Engineer: The target is structural cement protein Gp24 from Corallococcus, possibly a single domain of it: MQTTIPQYQMERGFPGQLAEHDTPQRIVSRFNAESTAAIPWGVLVAEDTTSAQGVKLLAAATDKVAGVTVYSARHGYEAYAGTGLKPKEILNVLAQGAVLVRVEQAVVKGDRAFARFAGTGQKGGFRKDADTANAVELKGAMYLTSAAANGIAVLLLDANTIRAGQA

The starting minibinder is: HHRRRRLEREEERLWEELNRLSMRLYDIAAAISAVAESPDADEALLARLQREFERVMAQFHRAPQRYLRVRRELRRQ

Backbone model:
Amino acid sequence: MQTTIPQYQMERGFPGQLAEHDTPQRIVSRFNAESTAAIPWGVLVAEDTTSAQGVKLLAAATDKVAGVTVYSARHGYEAYAGTGLKPKEILNVLAQGAVLVRVEQAVVKGDRAFARFAGTGQKGGFRKDADTANAVELKGAMYLTSAAANGIAVLLLDANTIRAGQA
Amino acid sequence: HHRRRRLEREEERLWEELNRLSMRLYDIAAAISAVAESPDADEALLARLQREFERVMAQFHRAPQRYLRVRRELRRQ
């Protein structure tokens, strides 16, 4: 009989779930400006360059970060008219605060956060390194909890403006 | 303790469902992006993937409320 010690128990929750933290929380209503792509909850999104309120999936290290998509329990509202977070639909975006995200690889509390913009995986998905040249560091963000690969970690967006790849 | 154990089992079941649904949403969203970026964008495949995304989103939209309710109740124990 093998005894397994639960030293690696993952944070319980789901991507896009808001977390409580002692920092300002700023959530802004935006819309999915992608022409085709759906945007799931719990991913990093970039500002759309062709609209004032649109967001898109992260596509380049130089994209301007808008924030992380968050779950909303809006009952029967237009954003969930049976269609989900598809183009032109309303999204809630956390620009500052704490949110649960899925990580592609194991992370440790205090690790710097990186967001995928290329390669295999979810654009806007979270890591602790650049995956060669496929993810970019999010200045002003960090992990508050540890998680195994494909597990859930608490991401803090602590800065007033989160910047990709720049000091 | 009996009520707490029941809530813990319910929390585990709900968390497993949310984990499965969230992984499914990520997979579908990535597939939509890949097909949309393809030179030979297959519109029928895109439509199927978008419908599946919507179906899974509807399930995911409802499941978190139950899960969060159970989590709150466990905190009271």

Analyst: Every structure here is modelled, and every verdict on binding is a prediction from those models, not a measurement.

Engineer: The first round is L18F, in the binder's first helix, where leucine rests against target F14. Is it worth keeping?

Analyst: No, predicted binding declines sharply, and no reliable pose emerges. The space beside F14 may be too tight for a rigid aromatic ring.

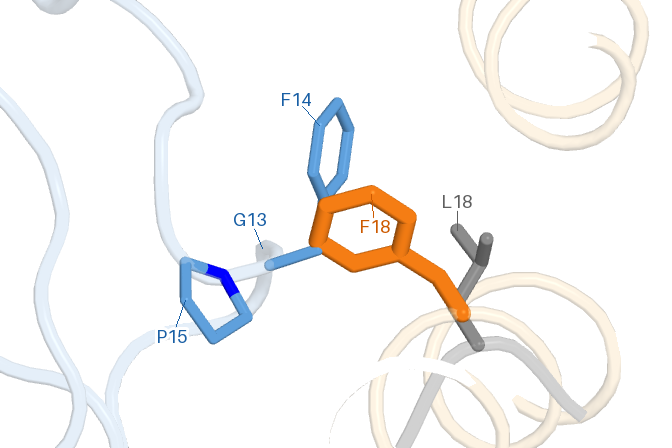
L18F overlaid on the starting pose near target G13, F14 and P15, with the old side chain gray, the new one orange and the target's residues blue. Each close-up shows one of several predicted models, with close polar atoms joined by dashes; the description keeps to bonds found in a majority of the models.

Engineer: Next come M57R, F60R and L68Y in the second helix. M57 touches target W41, G84 and L85; F60 touches F14 and W41; L68 touches F14 and Q17. Do they disrupt association?

Analyst: Yes, severely, in the prediction, which settles on no clear pose. Pressing arginines against a largely nonpolar patch is probably costly, though L68Y could contribute.

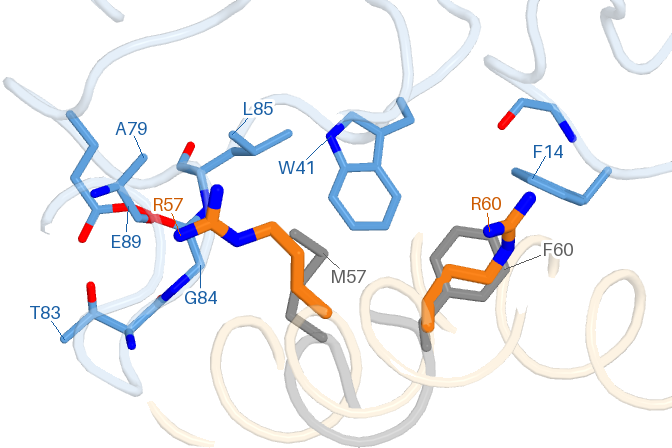
M57R and F60R overlaid on the starting pose near target F14, W41 and L85.

Engineer: Suppose we swap in A29V, I32V and L46F, where the binder meets target P40, A37 and T36 respectively. An upgrade?

Analyst: No, a large predicted downgrade. V29 and F46 keep their partners, but V32 only grazes T36. Binder Y26 also loses target P15, V43 and its hydrogen bond to the G42 backbone, suggesting that the combination unseats it.

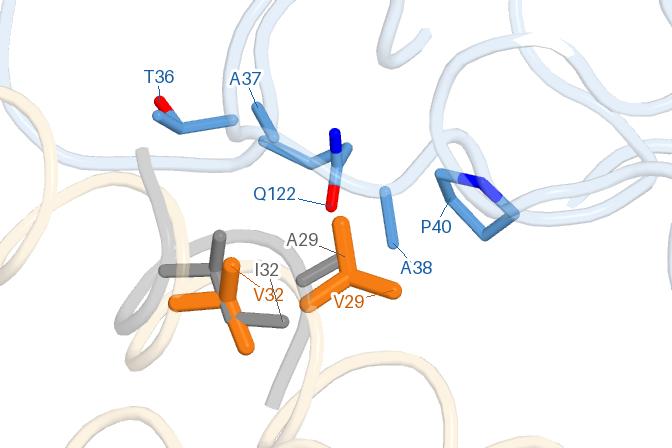
A29V and I32V near target T36, A37 and P40.

Engineer: Binder E54 forms a salt bridge with target K86. Does E54H bring stronger binding?

Analyst: No, predicted binding roughly matches the template, our best design so far. Histidine only brushes target Y80 and K86, so the bridge seems dispensable.

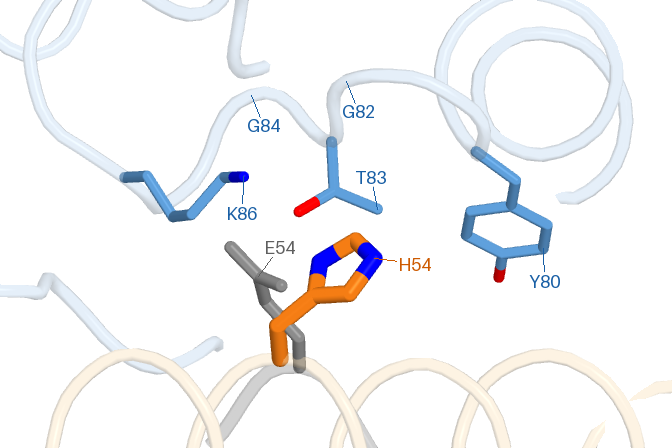
E54H near target Y80 and K86.

Engineer: Would you keep or drop I32L with E37R? Binder I32 lies against target A37, and E37 pairs with target K123.

Analyst: Drop them; predicted binding suffers badly, with no dependable pose. Arginine could repel K123, or leucine's different branching could fit poorly.

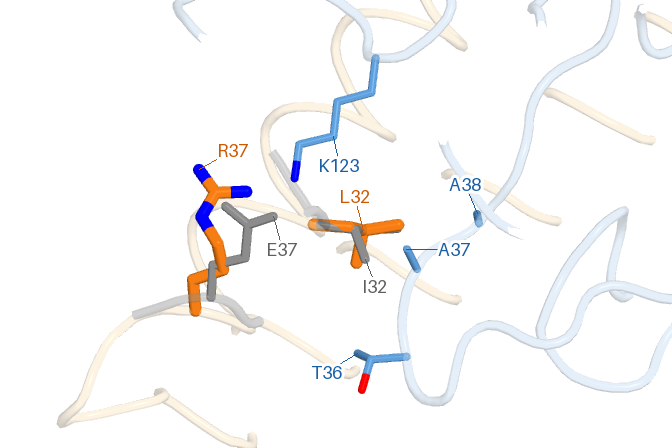
I32L and E37R overlaid on the starting pose near target A37 and K123.

Engineer: Do E43P and E54R, in the second helix, improve or spoil binding? Binder E43 has no lasting target contact, and E54 has that K86 bridge.

Analyst: They improve predicted binding, and both enter the template. Neither new residue holds a steady contact, though binder F53 gains target P40. Proline might stabilize the start of the helix, but the contacts don't explain the gain or show which substitution matters.

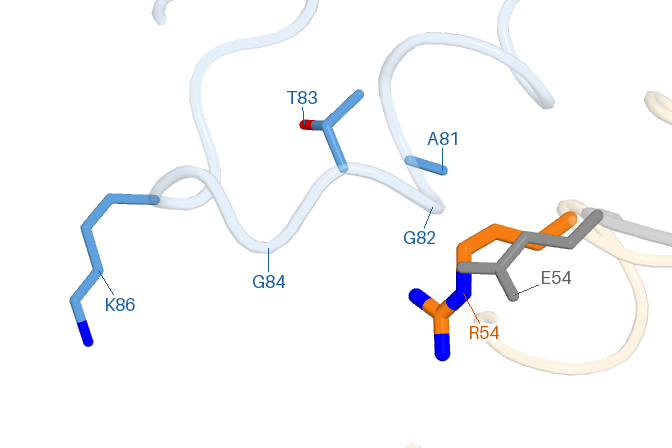
E54R near target T83 and K86.

Engineer: Binder F53 now sits on target A38 and P40. Would F53Y be worth adopting?

Analyst: No, computed binding declines. Tyrosine keeps A38 but leaves P40, and binder Q50 and Y67 lose hydrogen bonds to the target backbone. The added hydroxyl may shift the ring's seating in this template.

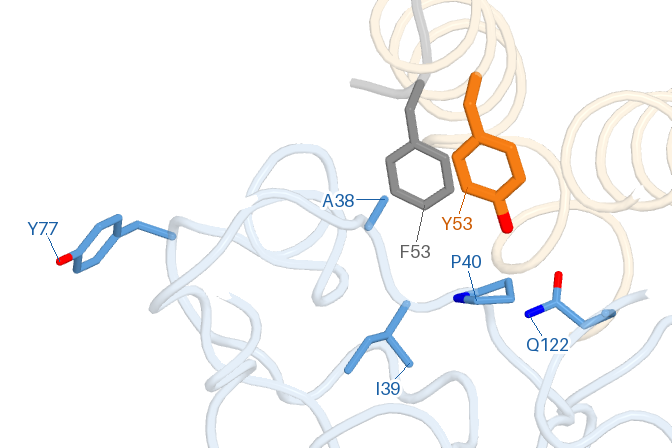
F53Y near target A38 and P40.

Engineer: Do E12A, L18F and M23D disrupt association? In this template E12 grazes target R12, L18 meets F14, and M23 lies along R102.

Analyst: Yes, the predicted loss is large, and the pose is uncertain. L18F did as much alone, so this says little about the other two.

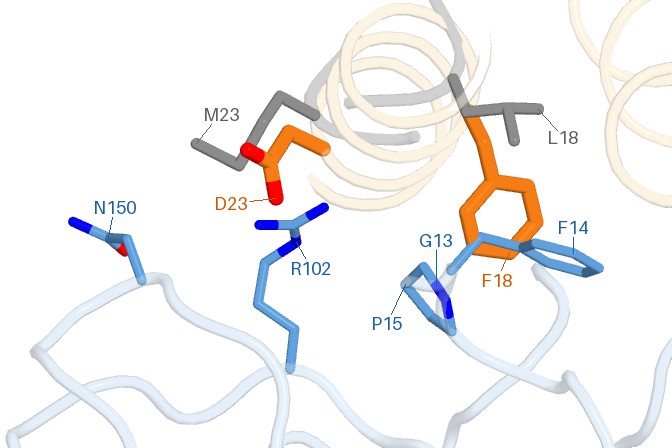
L18F and M23D overlaid on the template's pose near target F14, R102 and N150.

Engineer: Binder A30, in the first helix, just reaches target G121 and Q122. Is A30T an upgrade?

Analyst: Yes, a predicted upgrade, so T30 joins the template. It still only skims those residues, but binder F53 and R54 gain target A81, and M57 gains Y80. The benefit may be indirect, through how the second helix settles.

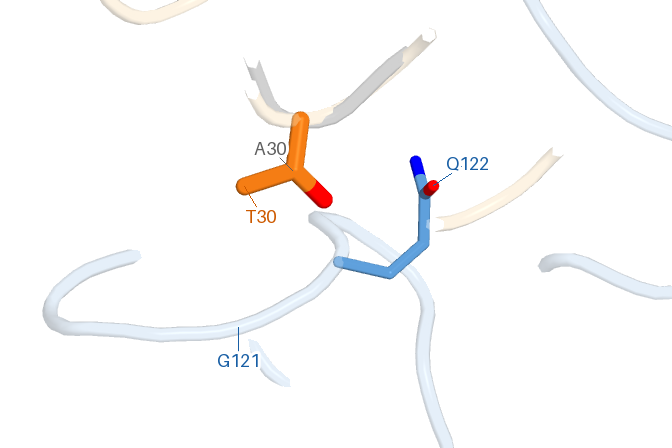
A30T near target G121 and Q122.

Engineer: Does A29S, where the binder's alanine rests on target P40, strengthen binding?

Analyst: No, modelled binding weakens. Serine keeps P40 and hydrogen-bonds to target Q122, but binder F53 and R54 lose A81, and M57 loses Y77. The new bond may merely repay the cost of stripping water from the hydroxyl, while packing slips elsewhere.

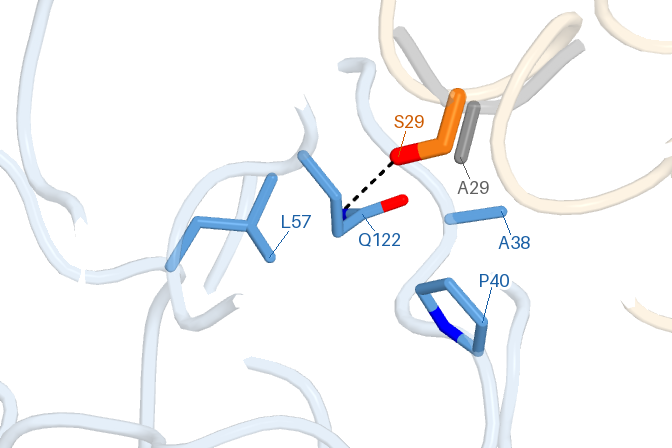
A29S near target P40 and Q122.

Engineer: Keep or drop R54E, M57H and Y67F? R54 touches target A81 and T83; M57 touches W41, Y77 and Y80; Y67 contacts G13 and F14 and hydrogen-bonds to the G13 backbone.

Analyst: Drop them; predicted binding falls steeply. E54 restores the K86 bridge, and H57 keeps W41 and bonds to the T83 backbone. However, H57 leaves both target tyrosines, and F67 loses the G13 bond. Those losses may outweigh the gains, though no substitution is isolated.

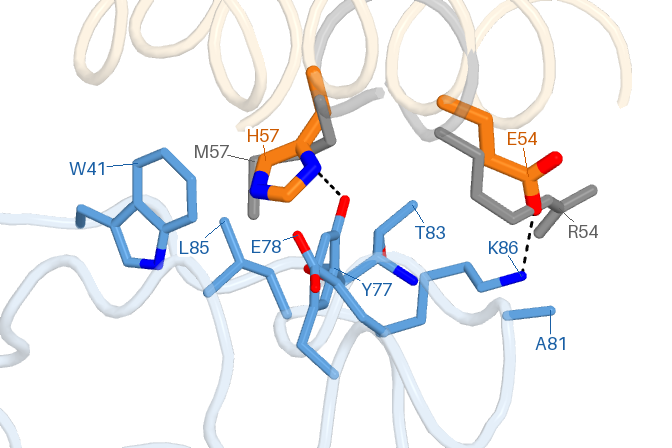
M57H and R54E near target W41, T83 and K86.

Engineer: On the current template, binder L18 still meets target F14. Does L18F improve or spoil binding here?

Analyst: It spoils predicted binding badly, again without a trustworthy pose. The apparent size limit persists despite the changes elsewhere.

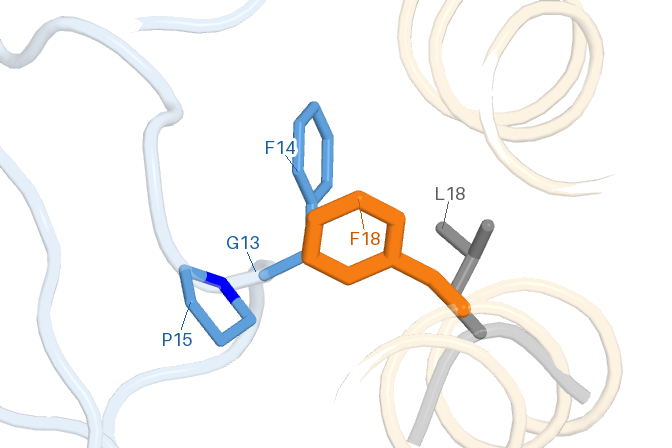
L18F overlaid on the template's pose near target G13, F14 and P15.

Engineer: Would A29S be worth keeping alongside S33T? Binder A29 sits on target P40, while S33 grazes target A37 and L57.

Analyst: No, predicted binding declines. S29 bonds to target Q122 and the A38 backbone, while T33 stays peripheral. The A81 and Y77 contacts vanish as with A29S alone, so threonine seems to offer no rescue.

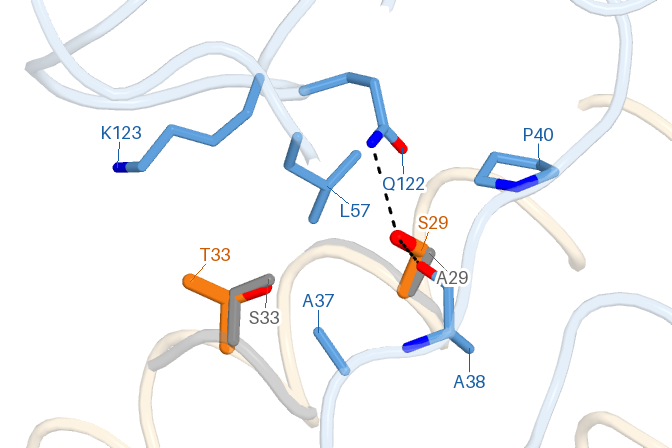
A29S and S33T near target A37, A38, P40 and Q122.

Engineer: Now A29S, over target P40, comes with E12D, whose glutamate pairs with target R12. Is association disrupted?

Analyst: Yes, it is predicted to weaken. The shorter aspartate keeps the salt bridge, and S29 makes the same hydrogen bonds. Contacts with target A81 go again, which points toward the serine.

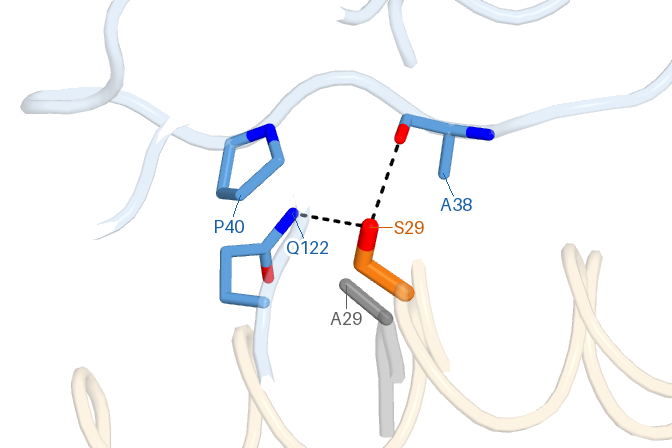
A29S near target A38, P40 and Q122.

Engineer: Suppose we swap in W15Q, F60M and P64A. W15 touches target R12 and G13, bonding to the G13 backbone; F60 touches F14 and W41; P64 touches F14 and Y71. An upgrade?

Analyst: Yes, a predicted upgrade, and all three enter the template. Q15 and A64 preserve their predecessors' contacts, while M60 keeps only W41. Binder E11 takes over from E12 at target R12, and L25 gains P40. Removing a mid-helix proline may steady the second helix, and flexible methionine may fit more easily, but the credit can't be divided.

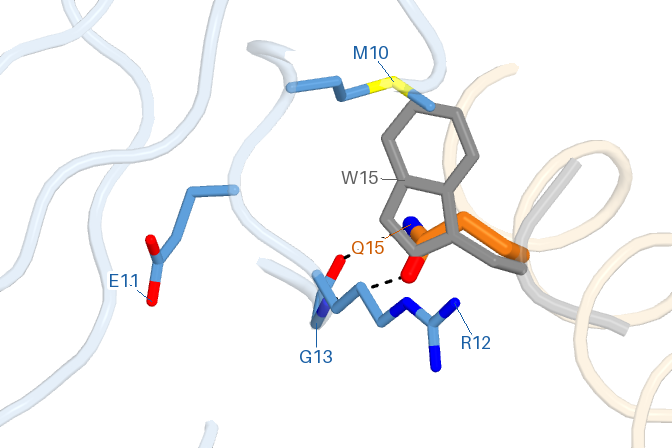
W15Q near target R12 and G13.

Engineer: Do M23A, A29S and F53Y strengthen binding? M23 touches target R102 and N150, A29 touches P40, and F53 touches A38, P40 and L85.

Analyst: No, computed binding about matches the template. A23 only skims R102, S29 bonds to Q122, and Y53 leaves P40. Binder Y26 regains R102, which might compensate, or this template may simply be more tolerant.

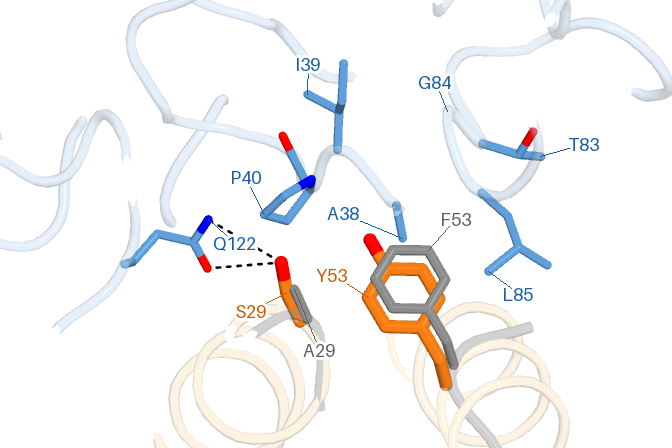
F53Y and A29S near target A38, P40, L85 and Q122.

Engineer: Would you keep or drop A29S alone on this template, where alanine still rests on target P40?

Analyst: Either way; predicted binding hardly shifts, so the template stays. Serine bonds to target A38 and Q122, while binder L25 loses P40. Its cost seems to depend on the surrounding design, and its hydrogen bonds bring no net gain on either template.

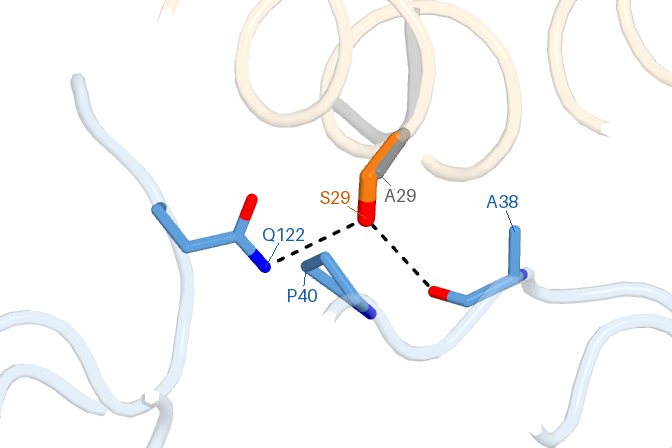
A29S near target A38, P40 and Q122.

Engineer: Do L25K, R54A and A58R improve or spoil binding? L25 touches target P40, R54 touches L85, and A58 has no persistent contact.

Analyst: They spoil predicted binding considerably. K25 and A54 keep their partners and R58 finds none, but binder Y26 loses its bond to the target W41 backbone. Lysine's charge beside P40 may disturb that region, though the cause isn't isolated.

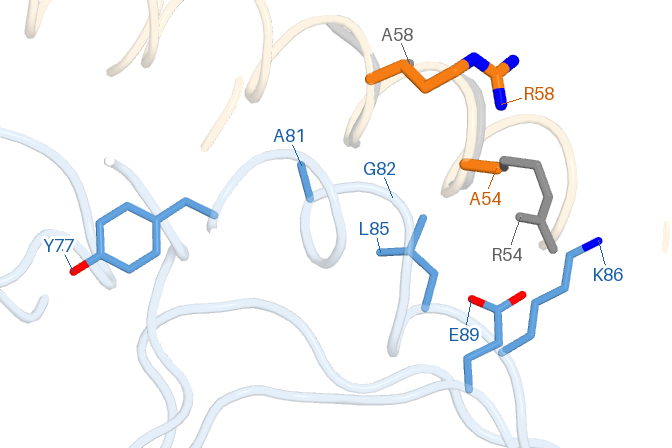
R54A and A58R near target Y77, L85 and K86.

Engineer: Which design is best overall?

Analyst: The one carrying W15Q, A30T, E43P, E54R, F60M and P64A. It has a confidently modelled interface and is predicted to bind far better than the start: HHRRRRLEREEERLQEELNRLSMRLYDIATAISAVAESPDADPALLARLQREFRRVMAQMHRAAQRYLRVRRELRRQ

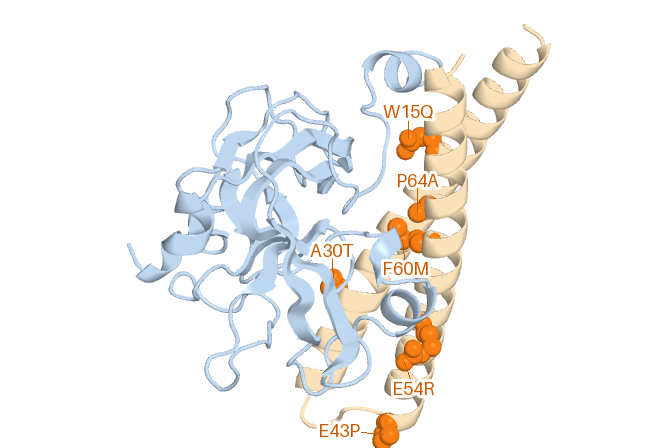
The final complex, with the target pale blue, the binder pale orange and side chains that differ from the start as orange spheres.

Engineer: What does this target want from a binder?

Analyst: The predictions favor closely fitted, mostly nonpolar contacts on its loops. Around target F14, that means leucine at binder position 18, with A64, Y67 and L68 alongside. Around target P40 and W41, it means L25, a small residue at 29, an aromatic at 53, and methionines at 57 and 60.

Binder Y26 appears central, packing against target P15, P40 and V43 while hydrogen-bonding to the W41 and G42 backbone. Binder Q15 and Y67 bond to the target G13 backbone, S22 to R102, and H61 to Y71, while E11 pairs with R12. The predictions also favor T30, and P43 together with R54, although their effects may be indirect.

They argue most clearly against phenylalanine at 18. Less certainly, since these came in combinations, they disfavor positive charges at 25, 37, 57 and 60, and changes that loosen Y26. Serine at 29 and tyrosine at 53 look neutral at best, and the salt bridge to target K86 looks unnecessary. An extra polar contact is not expected to help if the surrounding packing slips.